# A minibinder against a DUF1990 domain-containing protein

The target is a DUF1990 domain-containing protein, and the sequence used here may cover just one domain of it. The site combines a largely hydrophobic helical stretch, two arginines, and neighboring strand and loop residues.

Target sequence: MTRRPLDAVPKGMRASEHSAVVSAESIAAVASLVRTWEFKRRAGFEVPAGEPLPGREGVLAKRILGIRFAEPIRVVWADDHGFGYETRPGHPIYGEESFQIDARGVFTARSVSRPSNVFWMLMSPALRILQGRTHAKYVRIVQAAAAAVAG

Starting minibinder, 71 residues: SLLERYAKEFFFLVKEFVRLKQAGDPAAEAVFQKALVTNRKIYDQAKLDGEDELANYAIEMAQKIRGVNAQ

The two are predicted to dock like this:
Amino acid sequence: MTRRPLDAVPKGMRASEHSAVVSAESIAAVASLVRTWEFKRRAGFEVPAGEPLPGREGVLAKRILGIRFAEPIRVVWADDHGFGYETRPGHPIYGEESFQIDARGVFTARSVSRPSNVFWMLMSPALRILQGRTHAKYVRIVQAAAAAVAG
Amino acid sequence: SLLERYAKEFFFLVKEFVRLKQAGDPAAEAVFQKALVTNRKIYDQAKLDGEDELANYAIEMAQKIRGVNAQ
Repeated sequence: MTRRPLDAVPKGMRASEHSAVVSAESIAAVASLVRTWEFKRRAGFEVPAGEPLPGREGVLAKRILGIRFAEPIRVVWADDHGFGYETRPGHPIYGEESFQIDARGVFTARSVSRPSNVFWMLMSPALRILQGRTHAKYVRIVQAAAAAVAG
Repeated sequence: SLLERYAKEFFFLVKEFVRLKQAGDPAAEAVFQKALVTNRKIYDQAKLDGEDELANYAIEMAQKIRGVNAQ
């Protein structure tokens, strides 16, 4: 669902994209950050132990205001330059997210989602703010790693 | 921060409100009113801090809570 740009968003869902261009010299380093969950770890997530491989389940988690938010997921695709996962029961949102870098050096964080229950529907403004800030942080982390390769 | 304190309080008040409302418990009304008070504090503090997007989201959240309470 999120591996490619969407022409249409499924009914009842929202789409978002955040991207950055990095130098060709840094593509391998960025791919490594993505493939190892490192970009999420640097953004403050607890990450699954193994690399993202299709069918592999895991729990991402982050503390916000002293509260641990668990995000169960299942990886649905992975290659040398990216991966995508779907959310599992217990996750605040229903949907898919993907993170990838292409041969032109464009890193993209993409999501298509909706709130998973009534509580999260009420909290949807907070979800949108947190997701947006988190995806912007991924972009900054990727850009910093790319800059370190050049310097 | 004061904004973070209000946000945490609001989170738990909304959680409790949803639980009570779904159970048909009339105590939901008191929790609803407390959630609105805390939400107004979030709005006011966001405006003082220059966080216009957060202030706008506080308005939206109040509208959503009122909608659920009317059910």

Binder helix 1 lies against target L65, I67 and F69 and extends to F119, L122 and M123. Binder helix 3 follows the target from L122 to I129, and the loop before it reaches target R133. All structures and effects described here come from computation, with no experimental measurement. Each mutant is built on and compared with the current lead, initially the starting design.

## Helix 1 and positions around the interface

The first mutant changes V to R at position 14 and comes out behind in the prediction. Binder V14, in helix 1, rests against target F119, L122 and M123, whereas the arginine version cannot be placed reliably. A long, charged side chain probably suits this nonpolar patch poorly.

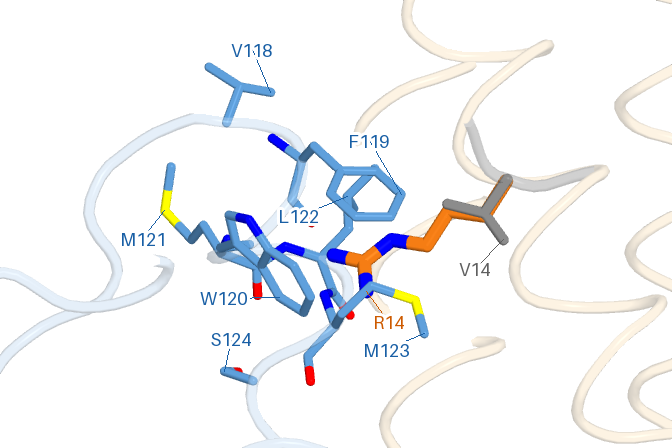
V to R at position 14, overlaid on the earlier design's pose, with the old side chain gray, the new one orange and target V118 through S124 blue. The close-ups each come from a single predicted structure, whose polar contacts are dashed; the description keeps to bonds found in a majority of the models.

With K to V at position 8, predicted affinity decreases. Binder K8 lies against target I67, and the mutant has no dependable pose. The hydrocarbon stem of lysine may offer a reach that valine lacks, and valine is also less favorable in a helix.

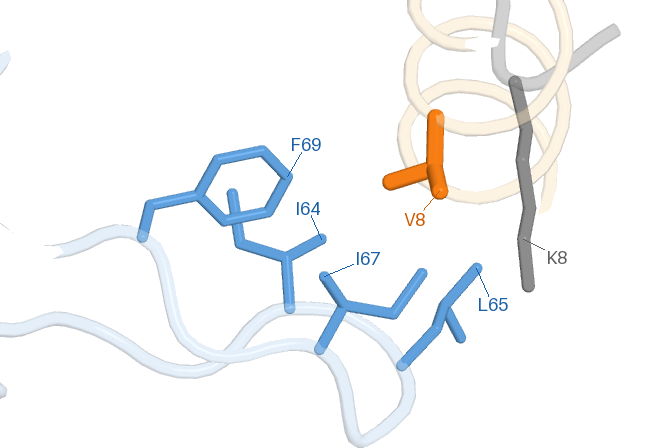
K to V at position 8, with target I64, L65, I67 and F69.

Changing N to D at position 39 leaves the prediction about level. Neither side chain keeps a contact with the target from this helix 2 position, which may be why the added charge matters little. The starting design remains the current lead.

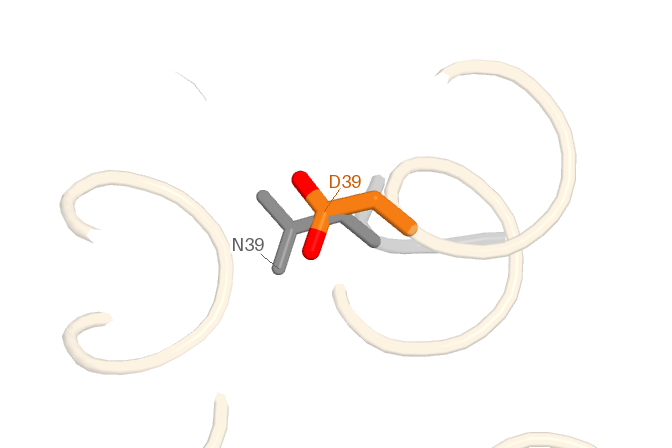
N to D at position 39, with no target residue near enough to draw.

The next mutant pairs L to I at position 54 with I to L at position 65, and it comes out ahead in the prediction. Both sit in helix 3. Binder I54 grazes target R133 where leucine made no lasting contact, and position 65 only brushes target L122 before and after. These contacts do not explain the gain, and neither change can be credited alone. Both are carried forward.

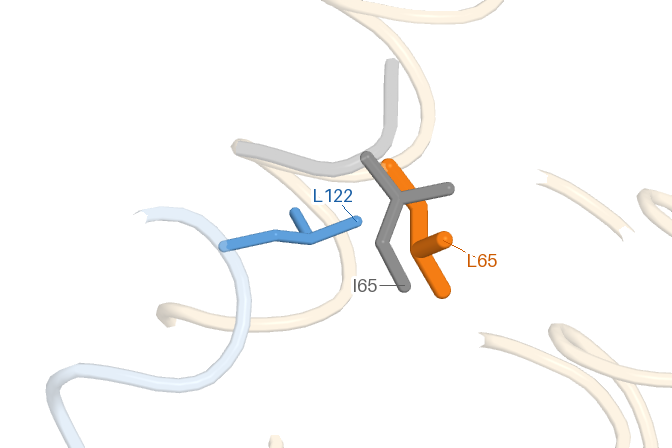
I to L at binder position 65, with target L122.

Predicted affinity decreases with V to F at position 14. The valine's packing against target F119, L122 and M123 gives way to an uncertain binding mode. Since phenylalanine is nonpolar and still falls behind, size is a plausible problem that it shares with arginine.

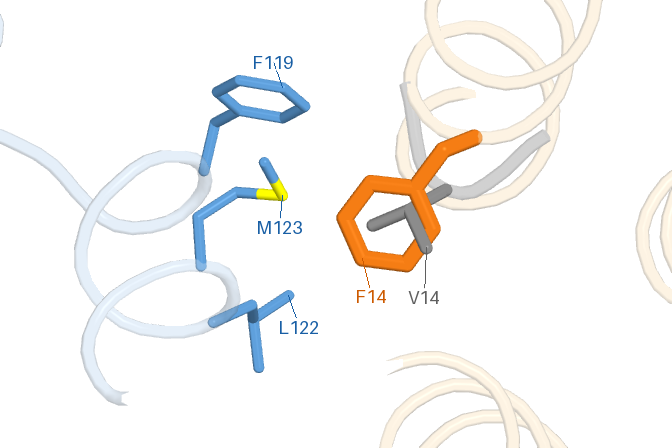
V to F at position 14, beside target F119, L122 and M123.

For E to A at position 4, predicted affinity increases. Binder E4 leans on target L65, which alanine hardly reaches, so added packing is not the explanation. Removing a charge beside a hydrophobic residue may help, as may alanine's preference for helices. This mutant becomes the current lead.

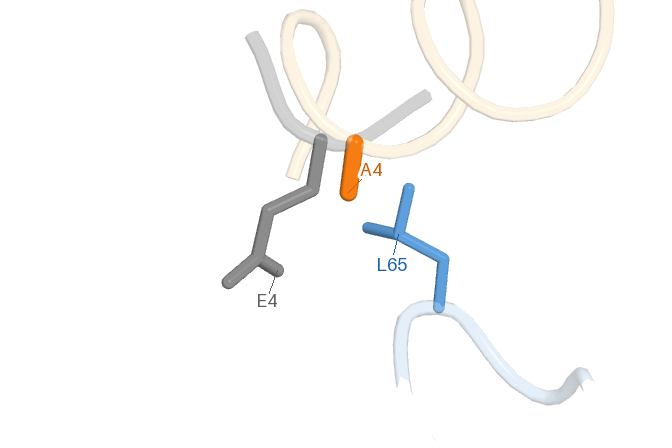
E to A at position 4, with target L65.

## Around target L65, I67 and P125

A mutant with K to M at position 8 and F to E at position 11 comes out far behind in the prediction. In the current lead, binder K8 meets target I67, while F11 spans target I67, F69, F119 and W120. The mutant finds no convincing placement. A carboxylate in that hydrophobic cluster is a likely cause, though the two changes are not separated here.

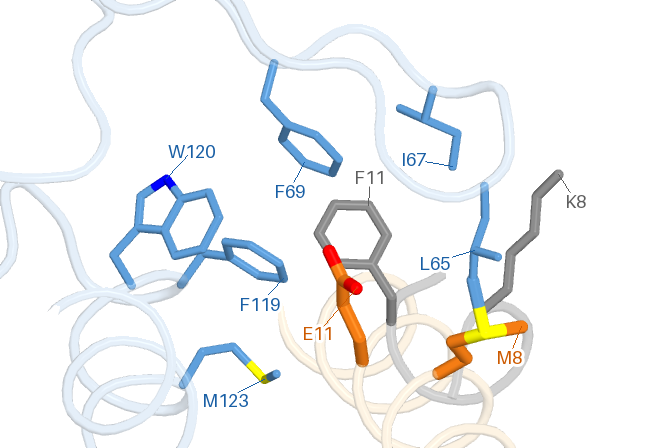
K to M at position 8 and F to E at position 11, with target L65, I67, F69, F119, W120 and M123.

Changing E to G at position 60 decreases predicted affinity. Binder E60, in helix 3, sits against target P125 and forms a salt bridge with R128, and glycine keeps neither interaction. Its flexibility may also loosen the helix.

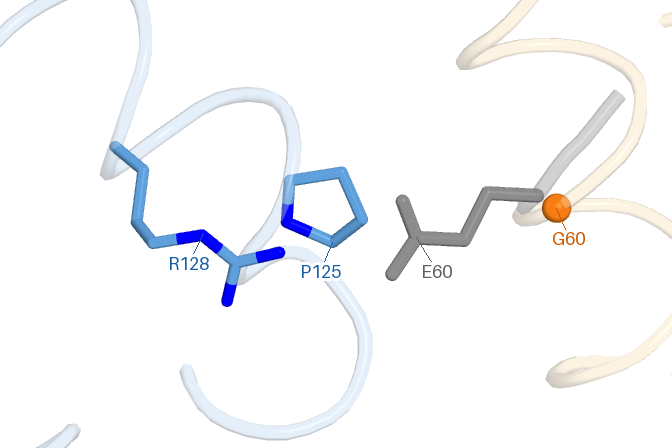
E to G at position 60, near target P125 and R128.

Combining F to S at position 12 with K to I at position 64 brings a large decrease in predicted affinity. Serine gives up the contact that binder F12 makes with target I67, while isoleucine retains the lysine's contacts with target L122 and P125. That points toward the lost aromatic ring, but a cost at position 64 cannot be excluded.

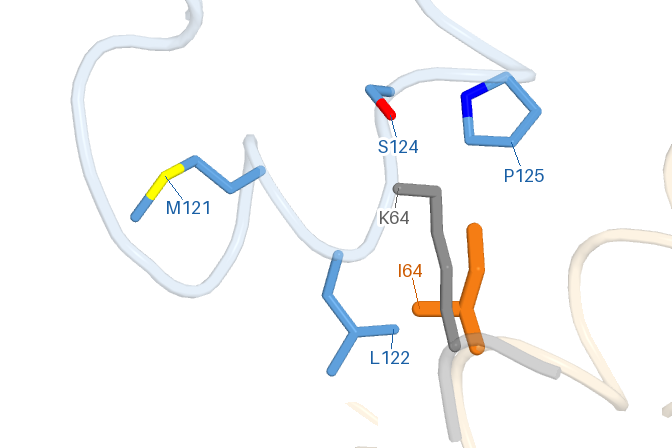
K to I at position 64, with target M121, L122, S124 and P125.

With A to L at position 7, the mutant comes out far ahead in the prediction. Binder A7 only skims target L65, whereas leucine settles against it. The longer nonpolar side chain probably buries more of this target loop residue. L7 joins the current lead.

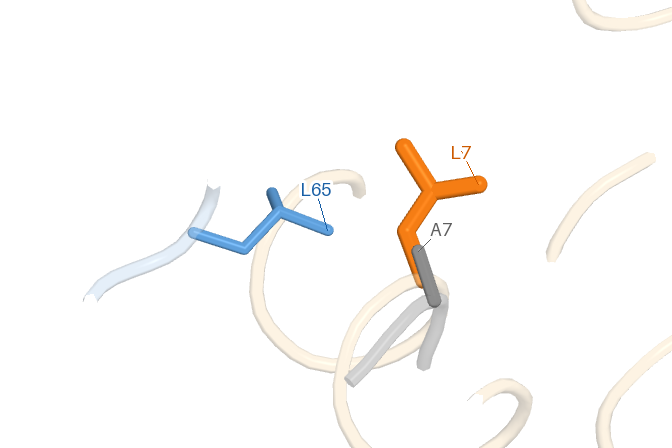
A to L at position 7, beside target L65.

## Around target V118 and F119

The change of F to N at position 11 sharply decreases predicted affinity. The binder's ring fits against target I67, F69, F119 and W120, but asparagine makes only glancing contact with I67, F119 and M123. Neighboring binder F12 also loses its hold on target I67. This single change suggests that a large hydrophobic side chain is needed where the target's strand and helix residues meet.

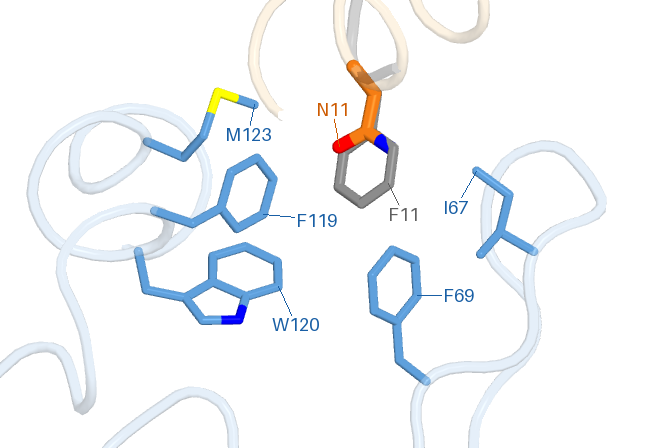
F to N at position 11, among target I67, F69, F119, W120 and M123.

Predicted affinity is about unchanged by V to Y at position 18. Binder V18 contacts target F119, and tyrosine extends that to V118 and L122. Meanwhile, binder V14 loses target F119 and binder F17 loses target L122. The gains and losses may cancel, and the change is not kept.

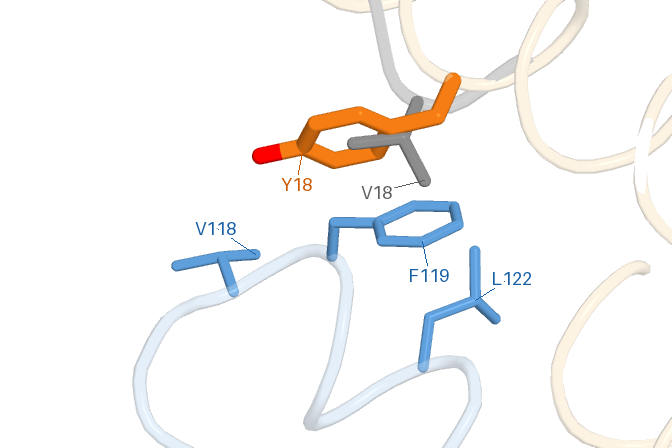
V to Y at position 18, with target V118, F119 and L122.

Together, Q to F at position 22 and E to Q at position 51 come out roughly even with the current lead in the prediction. Either residue at binder position 22 lies against target V118. In the binder's loop, the salt bridge from E51 to target R133 fades to a faint contact. Target L122 also gains binder V68 and loses binder F17. The changes could be individually neutral or could offset each other, and neither is carried forward.

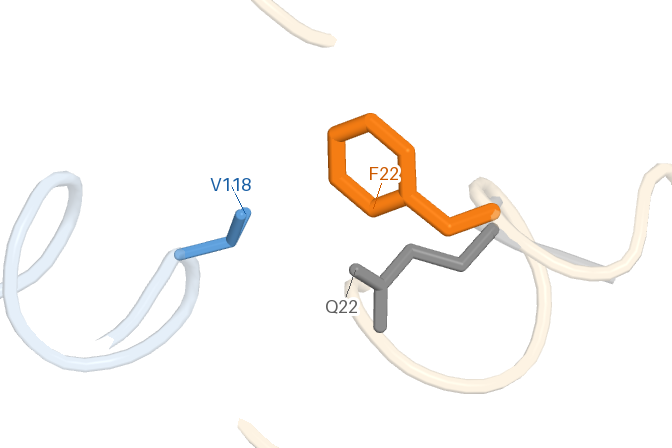
Q to F at position 22, with target V118.

## Along target L122 to I129

Changing M to V at position 61 puts the mutant far behind in the prediction. Binder M61 reaches from helix 3 to target L122, M123 and P125, while valine just brushes L122 and P125. Contacts shift elsewhere too. Binder L7 and K8 lose target L65, and F11 loses target W120. In exchange, binder V18 meets target V118, and binder L65 and V68 meet target L122. The shorter side chain seems to let the binder settle differently.

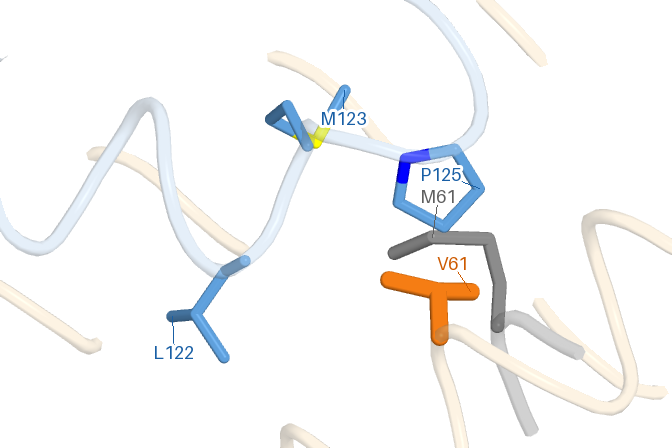
M to V at position 61, with target L122, M123 and P125.

For M to L at position 61, predicted affinity again decreases greatly. Leucine keeps only target M123 among the methionine's partners. Binder K8 loses target L65, although binder V18 and V68 gain target V118 and L122, respectively. Leucine is close to methionine in size, so the two mutants together suggest that an unbranched, flexible chain matters here.

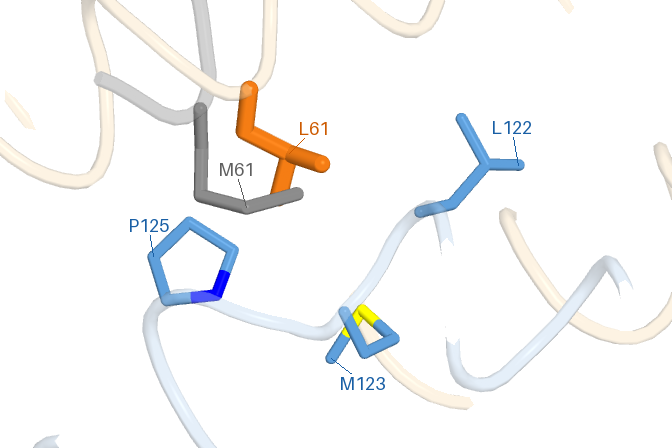
M to L at position 61, beside target L122, M123 and P125.

A mutant with Y to M at position 57 is about level in the prediction. Methionine covers target P125, A126 and I129 just as the binder's tyrosine does, so the ring appears dispensable. Binder F10, V18 and K64 pick up target M123, V118 and M121, respectively, while binder L7, F11 and M61 let go of target L65, W120 and L122. The current lead keeps Y57.

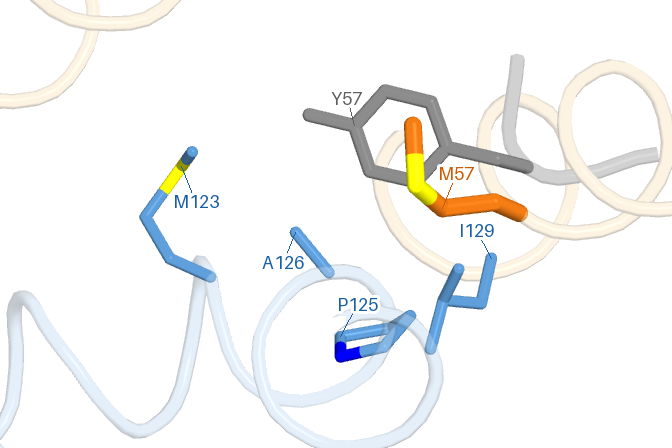
Y to M at position 57, with target M123, P125, A126 and I129.

With V to Y at position 14, the decrease in predicted affinity is large. Binder V14 nestles among target F119, L122 and M123, and no trustworthy pose emerges with tyrosine. As with arginine and phenylalanine, the likely reason is too little room.

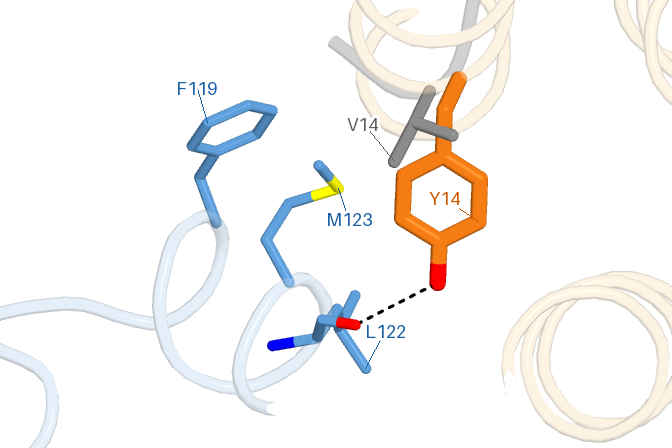
V to Y at position 14, with target F119, L122 and M123.

The mutant carrying Y to W at position 57 comes out far behind in the prediction. Tryptophan retains the contacts with target P125, A126 and I129, but binder F11 loses target W120 and binder F17 loses target L122. The contacts explain this only partly, since the tolerated methionine also loses the W120 contact. The larger, rigid ring may disturb the fit.

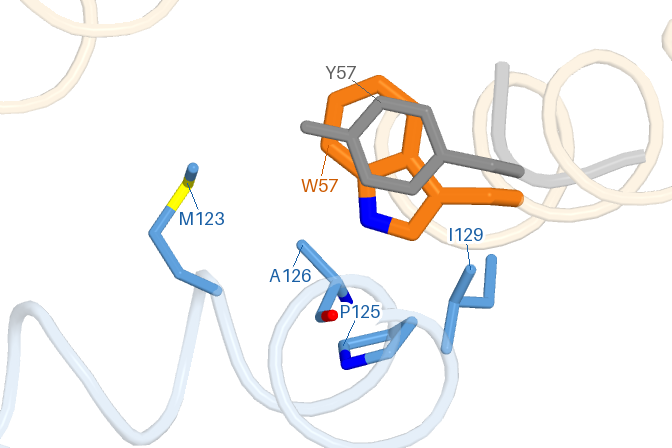
Y to W at position 57, near target M123, P125, A126 and I129.

## The whole interface

The best design of the series carries E to A at position 4, A to L at position 7, L to I at position 54 and I to L at position 65. It comes out far ahead of the start in the prediction, and its interface is modelled with confidence.

Final sequence: SLLARYLKEFFFLVKEFVRLKQAGDPAAEAVFQKALVTNRKIYDQAKLDGEDEIANYAIEMAQKLRGVNAQ

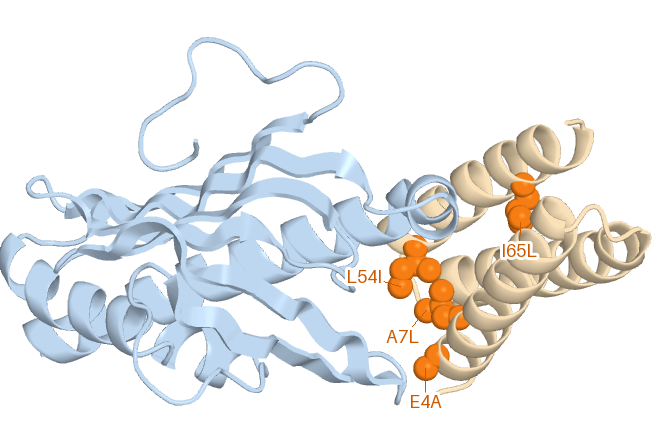
The final complex, with the target pale blue, the binder pale orange and side chains that differ from the start as orange spheres.

On binder helix 1, the predictions favor a hydrophobic face with side chains sized to their sites. That means leucine at position 7 against target L65, phenylalanine at 11 in the cluster of target I67, F69, F119 and W120, and a compact valine at 14. Alanine is preferred to glutamate at position 4, and lysine to valine at 8. Binder F12 and K64 are best retained, and I54 and L65 adopted, though each pair is only tested together.

On binder helix 3, the predictions favor methionine at position 61 against target L122, M123 and P125, and glutamate at 60 to pair with target R128. Position 57 accepts tyrosine or methionine. Extra aromatic bulk at 18 brings no clear predicted gain, nor does it at 22 when combined with glutamine at 51. The changes to avoid are polar residues at 11, large residues at 14, tryptophan at 57, glycine at 60 and branched replacements for methionine at 61.